# Filling a Greasy Pocket Beside Two Arginines

The target is a nuclear transport factor 2 family protein from Hyphomicrobiales, and its binding site sets a mixed chemical problem. Tyr23, Met33, Phe35 and Leu51 form an oily patch, and a stretch of loop, Pro36-Ala37-Pro38-Val39, runs beside it. Not far away sit Arg56 and Arg85, two positive charges among prolines and the aromatic Trp57. A binder has to cover grease without ignoring charge.

Target: MPMFEDQIWRSEERLWLEGPAAYGELLHELCVMVFPAPVGILQGDAIIESLRGVPRWQGVTMTDKLLREPNSDTAMLAYKAEGRRQGSPPYHAYCSSSYVRRGDRWQMTHHQQTPAG

The binder is a nanobody, numbered sequentially along its chain.

Starting nanobody: QVQLVESGGGSVQAGGSLRLSCAASGSTIRNYVMGWFRQAPGKEREGVAALNPRSGGTYYANSVKGRFTVSLDNAKNTVYLQMNSLKPEDTALYYCAAGSLLQGFYVYTEGYAYWGQGTQVTVSA

Co-folded model of the target and the binder:
């Protein structure tokens, strides 16, 4: 149990810090992501295409971490994020994510960010 | 990669209007968040407005909300910034930028990989 929870939190961190290859590995094909205006709801190829040629977060700190397991194949996360990149003020958001288990891997099915200031 | 060229800047009296254009080439604007930024002398570049060309969704900084409107013409691969009720404090070099749909706060310059050269807007008292 602790090792699989660590895997999920590591996956969440990778999706902040890494690019298209990590997204191809870690996202479920039906994943939906929700962002503040003007972006709104993203799904499908739009998620990965949006990563082309732009910098990722250089660091992320996740606090107030909560993981809930409605069943052995499903996990829901909530946390507060501080995203950092050189040349910008830190970004703060309350986040939620969901994952489903597929064999030995967990894939993200949902992610949402609510800016916290 | 996308190339961006702004136009439409100029001098105007307070209360006046200007429309800026950002013509994109090399890639479709639908792949990006399209942002407008400005930089006044001695100040940091700040986000003014942003547009999601896929959905038409928009975001405005509080200082321009109600006065500025961002829009698009997909056929021309062009984004516009209509600036009404201009004030002296709107005087700045205005930039168009293209960035990731996955950035969390669309006023951050770091999330925008492609930038135009800028077009000057000067508002007299």
């Amino acid at each position: 149990m602790p090792m699989f929870e660590d895997q999920i939190w590591r996956s969440e961190e990778r999706l902040w810090l890494e690019g298209p290859a990590a997204y191809g590995e870690l996202l479920h094909e039906l994943c939906v992501m929700v962002f503040p205006a003007p972006v709104g709801i993203l799904q499908g190829d739009a998620i990965i295409e949006s990563l082309r040629g732009v910098p990722r977060w250089q660091g992320v700190t996740m606090t107030d971490k909560l993981l809930r397991e409605p069943n052995s194949d499903t996990a829901m996360l909530a946390y507060k994020a501080e995203g950092r990149r050189q040349g910008s003020p830190p970004y703060h958001a309350y986040c939620s994510s969901s994952y489903v288990r597929r064999g030995d891997r967990w894939q993200m099915t949902h992610h949402q960010q609510t800016p916290a200031g | 990669q996308v190339q961006l060229v702004e136009s439409g800047g100029g001098s105007v009296q307070a209360g006046g209007s200007l429309r800026l254009s950002c013509a994109a080439s090399g890639s479709t604007i639908r792949n990006y968040v399209m942002g407008w930024f400005r930089q006044a002398p001695g100040k940091e570049r700040e986000g003014v407005a942003a547009l999601n060309p896929r959905s038409g969704g928009t975001y405005y900084a509080n200082s321009v909300k109600g006065r500025f409107t961002v829009s698009l013409d997909n056929a021309k691969n062009t984004v516009y910034l209509q600036m009404n009720s201009l004030k002296p404090e709107d005087t700045a070099l205005y930039y168009c930028a293209a960035g990731s749909l996955l950035q969390g706060f669309y006023v951050y310059t770091e999330g925008y990989a492609y930038w135009g050269q800028g077009t000057q807007v000067t508002v007299s008292a």

Everything here is computed, not measured: a structure prediction model supplies both the poses and the verdicts, and no assay has tested them.

In the starting pose, the binder's Leu102 fills the oily patch, Tyr106 lies along the Pro36-Val39 loop, and Val33, Ala50 and Asn52 meet Pro38. Each round edits the best design so far, called the reference.

## 1. L102G

In which direction does L102G push predicted binding? Downward, and by a lot, so the reference stays. Leu102 sits in CDR3 and packs against the target's Tyr23, Met33, Phe35 and Leu51. Glycine has no side chain to offer them, and the model no longer places the residue with confidence. The likely reason is the lost hydrophobic bulk, since this is the only edit.

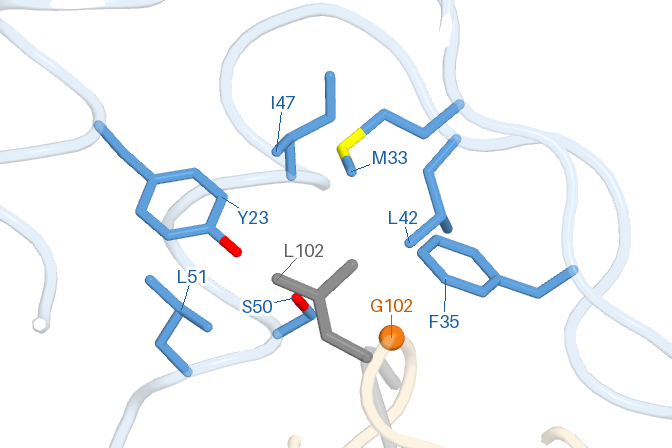
Close-up of L102G, with the old side chain gray, the new residue orange and target residues including Tyr23, Met33, Phe35 and Leu51 blue. Throughout, dashed lines are the polar contacts of just the one model drawn; the text counts only contacts that most of the models share.

## 2. T58Y with G104Y

Suppose T58Y and G104Y were present together. Would this nanobody become a poorer binder of the target? Yes, a much poorer one, by prediction, and the reference is unchanged. Thr58, in CDR2, only grazes the target's Ala37 and Pro38, while Gly104, in CDR3, has no lasting contact. Neither new tyrosine settles into a trustworthy position. Two large aromatic rings may be too bulky for these spots, but the pair can't show which one matters more.

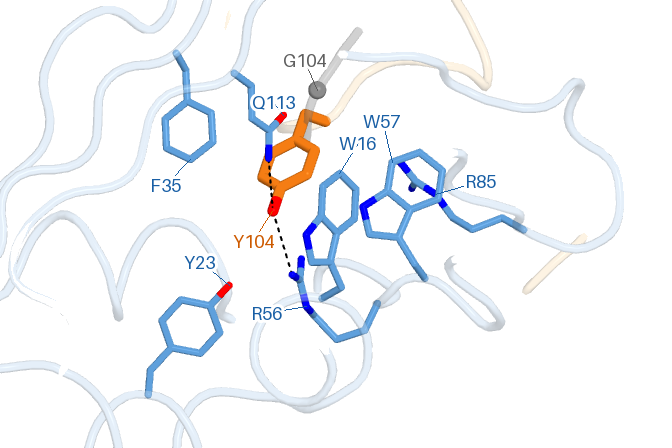
Close-up of G104Y, with target residues including Tyr23, Phe35, Trp57 and Arg85.

## 3. Y59F with L102P

Classify the variant carrying Y59F and L102P as affinity-enhancing, affinity-reducing or neutral toward the target. Affinity-reducing, the model predicts, so the reference stands. Tyr59 in CDR2 makes light contact with the target's Ala37 and Pro38, and Phe59 would lose only a hydroxyl. Pro102 replaces the leucine that fills the oily patch, and neither new residue is placed confidently. Proline's rigid ring may suit this loop position badly, though the double edit leaves that unproven.

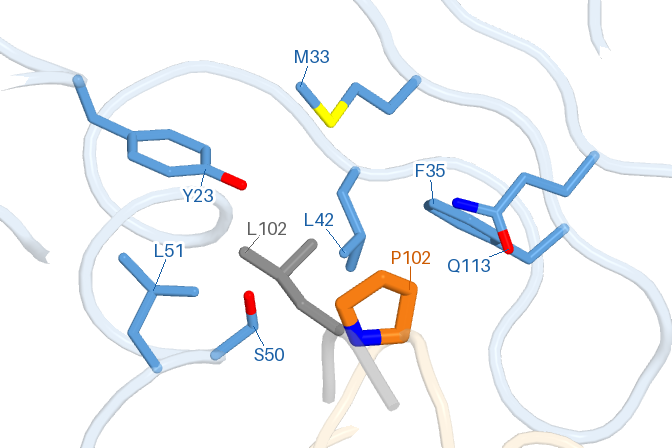
Close-up of L102P, with target residues including Tyr23, Met33, Phe35 and Leu51.

## 4. S100N with L102Y

Briefly: S100N plus L102Y, and predicted binding? Impaired, and the reference carries on. Ser100 in CDR3 rests against the target's Val54, and Leu102 reaches Tyr23, Met33, Phe35 and Leu51. With asparagine and tyrosine in their places, the model can't say where either side chain goes. Tyrosine is larger than leucine and carries a polar hydroxyl, which may fit poorly among oily neighbors, but S100N could share the blame.

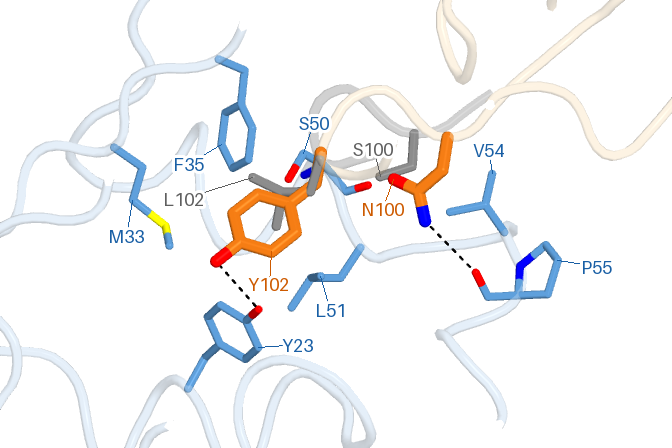
Close-up of S100N and L102Y, with target residues including Tyr23, Phe35, Leu51 and Val54.

## 5. L102Y with Y106R

Could you give a best estimate of whether L102Y and Y106R together strengthen, weaken or preserve binding to the target? They weaken it greatly, by this computed estimate, and the reference holds. Tyr106 in CDR3 covers the target's Pro36, Ala37, Pro38 and Val39. Arginine swaps that aromatic surface for a positive charge with no acidic partner among those four residues, a plausible handicap. Both new side chains lack a reliable position, and the two effects can't be separated.

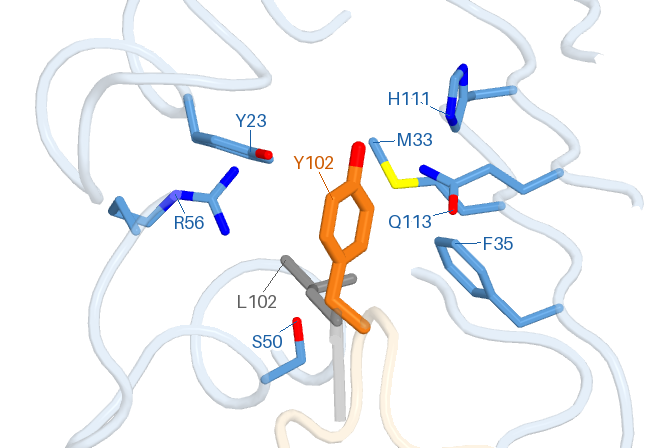
Close-up of L102Y, with target residues including Tyr23, Met33, Phe35 and Ser50.

## 6. G57Q with S100T

Is the pairing of G57Q and S100T harmful or helpful? Harmful, apparently, in the model's view, so the reference remains. Yet the local contacts look respectable. Gln57, in CDR2, packs on the target's Pro38, which Gly57 merely brushed, and Thr100 keeps the serine's contact with Val54. Phe105 gains Val39 and Gln113, and Tyr106 gains a backbone-to-backbone hydrogen bond with Ala37. Against that, Leu101 loses Val39 and Tyr106 loses its packing on Pro38. These contacts don't clearly explain the drop.

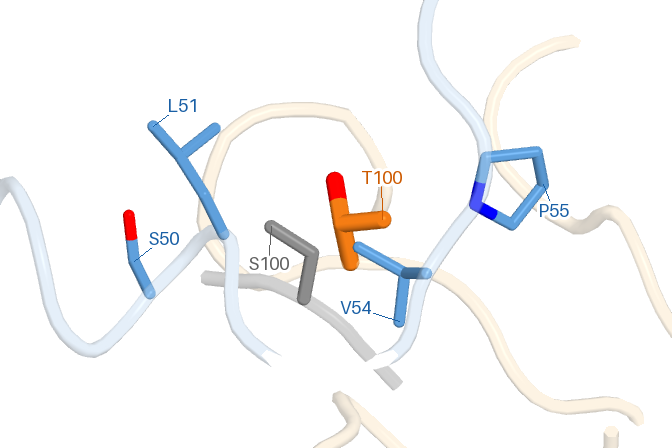
Close-up of S100T, with target residues Ser50, Leu51, Val54 and Pro55.

## 7. S100F

In which direction does S100F push predicted binding? Nowhere much; it stays about level, and the reference is kept. Phe100 reaches further than serine, touching the target's Val54, Pro55 and Arg85. Leu102 also picks up Ser50, and Gln103 picks up Tyr91. Meanwhile, Asn52 loses its side-chain hydrogen bond to the backbone of Val39, and Tyr106 loses Ala37. The extra aromatic surface is probably offset by losses elsewhere.

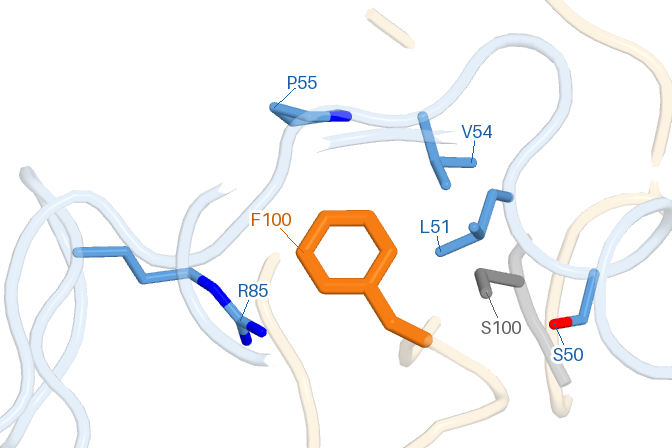
Close-up of S100F, with target residues Ser50, Leu51, Val54, Pro55 and Arg85.

## 8. L102E with Y108F

Suppose L102E and Y108F were present. Would this design become a poorer binder of the target? Yes, far poorer, according to the prediction, and the reference stays put. Glu102 would bring a negative charge to the patch where Leu102 meets Tyr23, Met33, Phe35 and Leu51. That is a likely mismatch. Tyr108, also in CDR3, has no steady contact beforehand, and its replacement has no dependable placement either, so its share is unknown.

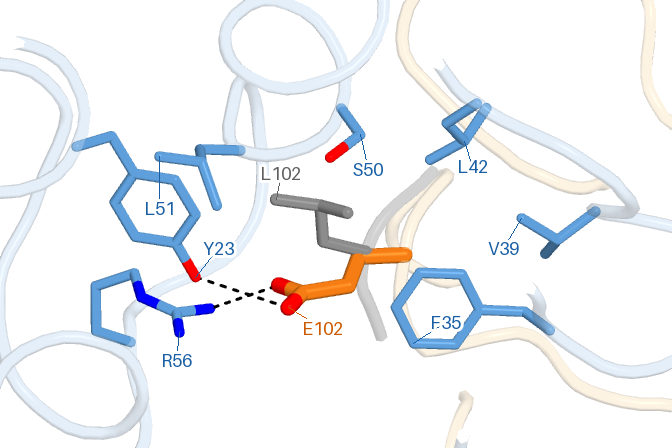
Close-up of L102E, with target residues including Tyr23, Phe35, Val39 and Leu51.

## 9. L102I with Y114F

Classify the variant with L102I and Y114F as affinity-enhancing, affinity-reducing or neutral toward the target. Affinity-enhancing, the model predicts, and it becomes the new reference. Ile102 still packs on the target's Tyr23, Phe35 and Leu51, trading Met33 for Ile47. Phe114, late in CDR3, now packs on Gly53, where Tyr114 had no steady contact, and Glu110 gains Ser88. Keeping an oily side chain at 102 while adding contact at 114 may help, but the credit can't be divided.

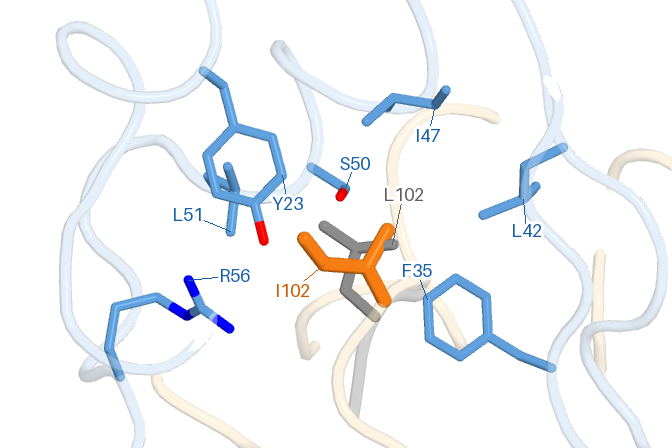
Close-up of L102I, with target residues including Tyr23, Phe35, Ile47 and Leu51.

## 10. P53G with G57S and E110Q

Briefly: P53G, G57S and E110Q together, and predicted binding? Improved, so all three carry forward into the reference. Position 53 in CDR2 has no steady contact before or after. Ser57 now packs on the target's Pro38. In CDR3, Glu110 packs on Arg85 and Ser88; Gln110 instead packs on Pro89, Pro90 and Tyr91, its backbone bonds to Arg85, and its side chain bonds to the backbone of Pro90. An uncharged amide may suit that stretch, but the whole pose shifts and no edit is isolated.

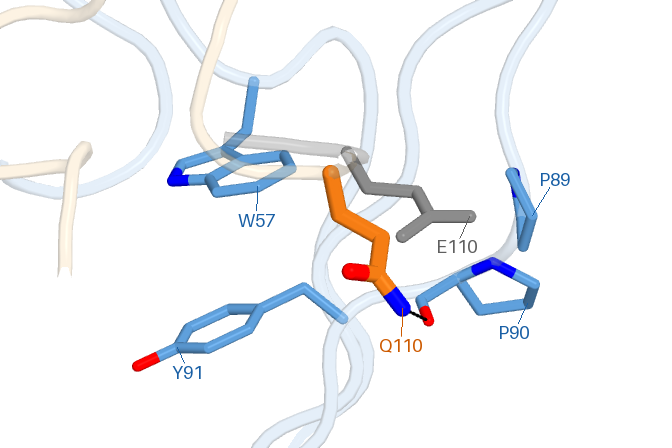
Close-up of E110Q, with the old binder laid onto the new pose and target residues Trp57, Pro89, Pro90 and Tyr91.

## 11. S55Y with S57R and Y112F

Could you give a best estimate of whether S55Y, S57R and Y112F strengthen, weaken or preserve binding to the target? They weaken it sharply, by this computed estimate, and the reference is retained. In CDR2, Tyr55 trades a light touch on the target's Pro38 for equally light ones on Leu42 and Ala46. Arg57 gives up packing on Pro38 for a side-chain hydrogen bond to the backbone of Val39. Phe112, in CDR3, still only skims Arg85, and Tyr106 loses Ala37. Those modest changes don't account for so large a fall.

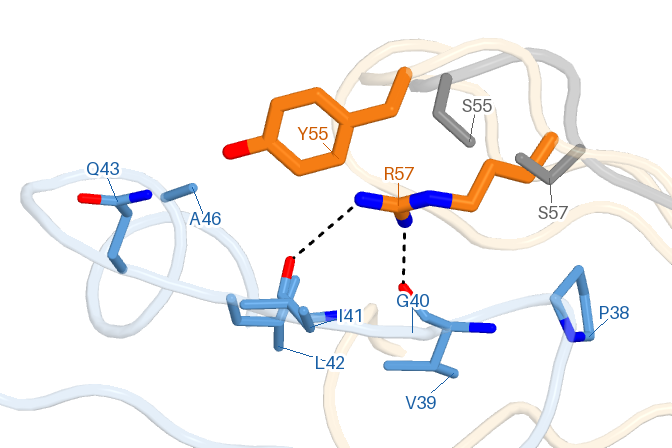
Close-up of S55Y and S57R, with target residues including Pro38, Val39, Leu42 and Ala46.

## 12. F105Y with Y106W

Is the combination of F105Y and Y106W harmful or helpful? Very harmful, apparently, as the model sees it, and the reference doesn't move. Phe105 in CDR3 packs on the target's Phe35, Pro36, Val39 and Tyr91. Tyr105 keeps only Pro36 from that set, adding Ala37 and Pro115. Trp106 preserves the backbone bond with Ala37 and packs on Ala37 and Pro38, losing Pro36. The added hydroxyl at 105 may be unwelcome beside oily residues, though Y106W could contribute too.

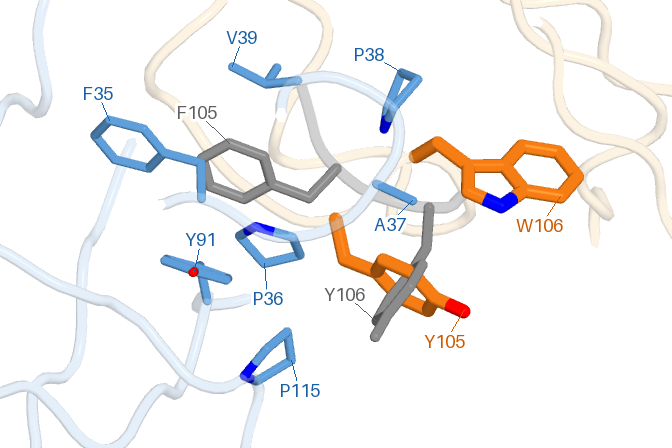
Close-up of F105Y and Y106W, with target residues including Phe35, Pro36, Val39 and Tyr91.

## 13. Q103E

In which direction does Q103E push predicted binding? Upward, and the edit joins the reference. Gln103 in CDR3 hydrogen-bonds to the target's Arg56 and packs on Trp57. Glu103 forms salt bridges with both Arg56 and Arg85 and hydrogen-bonds to Trp57. A negative charge facing two positive ones is the natural explanation, and here it comes from a single edit.

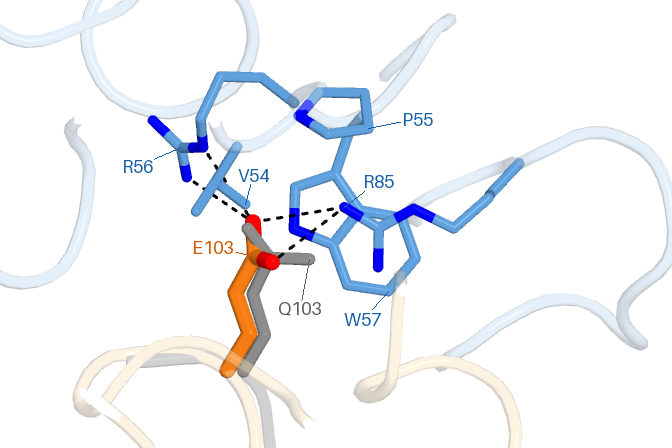
Close-up of Q103E, with target residues Val54, Pro55, Arg56, Trp57 and Arg85.

## 14. G99M

Suppose G99M were present. Would the nanobody become a poorer binder of the target? Yes, a far poorer one, by prediction, so the reference is untouched. Gly99, near the start of CDR3, makes no steady contact with the target, and Met99 can't be placed with confidence. The contacts don't explain the loss directly. A long side chain may simply not fit where glycine had none.

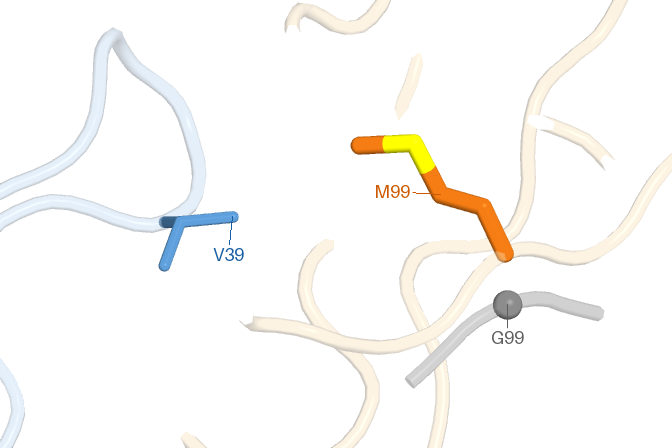
Close-up of G99M, with the target's Val39.

## 15. I102V with V107G

Classify the variant with I102V and V107G as affinity-enhancing, affinity-reducing or neutral toward the target. Affinity-enhancing, the model predicts, and both edits enter the reference. Val102 still packs on the target's Phe35 and Leu51 but gives up Tyr23. Position 107, also in CDR3, has no steady contact either way. Elsewhere, Asn52 loses its hydrogen bond to the backbone of Val39, while Ser57 and Tyr59 lose Pro38. The contact changes don't explain the gain, and neither edit can claim it alone.

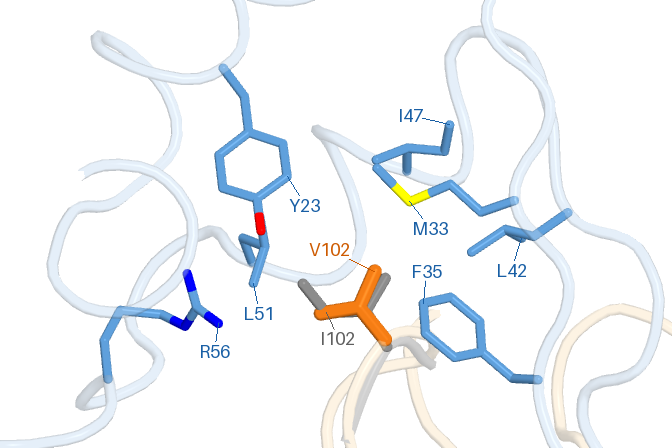
Close-up of I102V, with target residues including Tyr23, Phe35, Ile47 and Leu51.

## 16. V33N with Y108R

Briefly: V33N plus Y108R, and predicted binding? Badly impaired, and the reference stays in place. Val33 in CDR1 packs on the target's Pro38, whereas Asn33 only skims Pro38 and Val39. Tyr108 packs on Tyr91 and Pro115, and Arg108 keeps just Pro115. Both edits exchange oily or aromatic surface for polarity or charge, which probably suits these neighbors less well, but their effects are tangled.

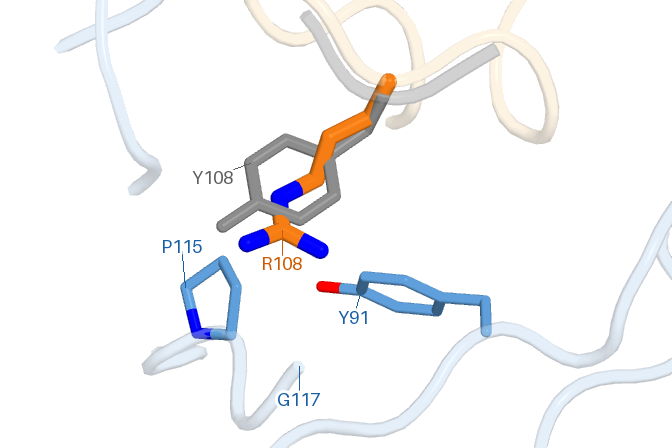
Close-up of Y108R, with target residues Tyr91, Pro115 and Gly117.

## 17. S100D with F105W and Y106L

Could you give a best estimate of whether S100D, F105W and Y106L strengthen, weaken or preserve binding to the target? They weaken it heavily, by this computed estimate, and the reference survives. All three sit in CDR3. Ser100 packs on the target's Ser50 and Val54, Phe105 on Phe35, Pro36, Val39 and Tyr91, and Tyr106 shares a backbone bond with Ala37. None of the replacements has a confident position. Changing charge and size at once may disrupt a well-packed loop, but no single culprit emerges.

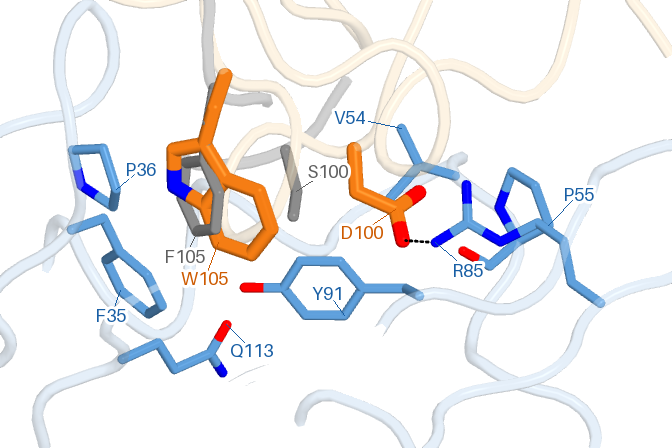
Close-up of S100D and F105W, with target residues including Phe35, Val54, Arg85 and Tyr91.

## The design that remains

The overall best is the reference set in round 15. It differs from the start by P53G, G57S, L102V, Q103E, V107G, E110Q and Y114F, and is predicted to bind far better than the starting nanobody, in a pose the model holds with confidence.

Final nanobody: QVQLVESGGGSVQAGGSLRLSCAASGSTIRNYVMGWFRQAPGKEREGVAALNGRSGSTYYANSVKGRFTVSLDNAKNTVYLQMNSLKPEDTALYYCAAGSLVEGFYGYTQGYAFWGQGTQVTVSA

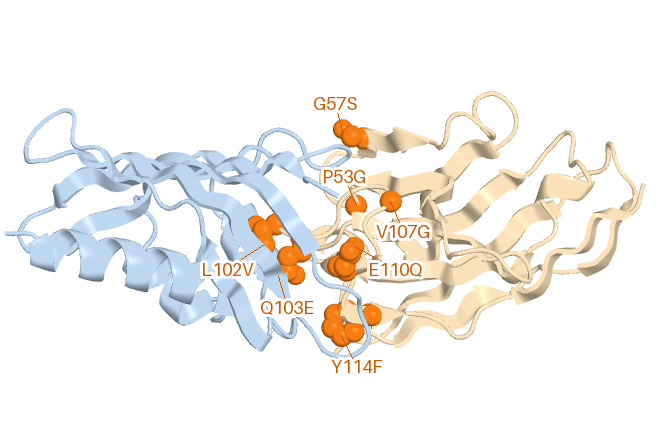
The whole final complex, with the target pale blue, the binder pale orange and the side chains that differ from the start shown as orange spheres.

## What this target wants from a binder

The predictions favor a CDR3 that carries most of the interface. Position 102 wants a compact, oily side chain against Phe35 and Leu51. Leucine, isoleucine and valine all appear in successful references, while glycine alone costs a lot, and proline, tyrosine and glutamate appear only in losing combinations. Position 103 wants a negative charge for Arg56 and Arg85, the clearest single gain.

Phenylalanine at 105 is worth keeping against Phe35, Pro36, Val39 and Tyr91, since the tyrosine and tryptophan variants both fall, though always with companions. Tyrosine at 106 deserves similar caution: arginine, tryptophan and leucine all lose there, again never alone. At 108, tyrosine covers Tyr91 and Pro115 in the final pose. Glutamine at 110 and phenylalanine at 114 come with gains, but in mixed company.

Around Pro38, the predictions favor modest side chains: valine at 33, alanine at 50, asparagine at 52. Serine at 100 suits the space by Val54, and even phenylalanine there brings no clear benefit. What to avoid is charge or bulk set against the oily patch, and a large side chain at Gly99.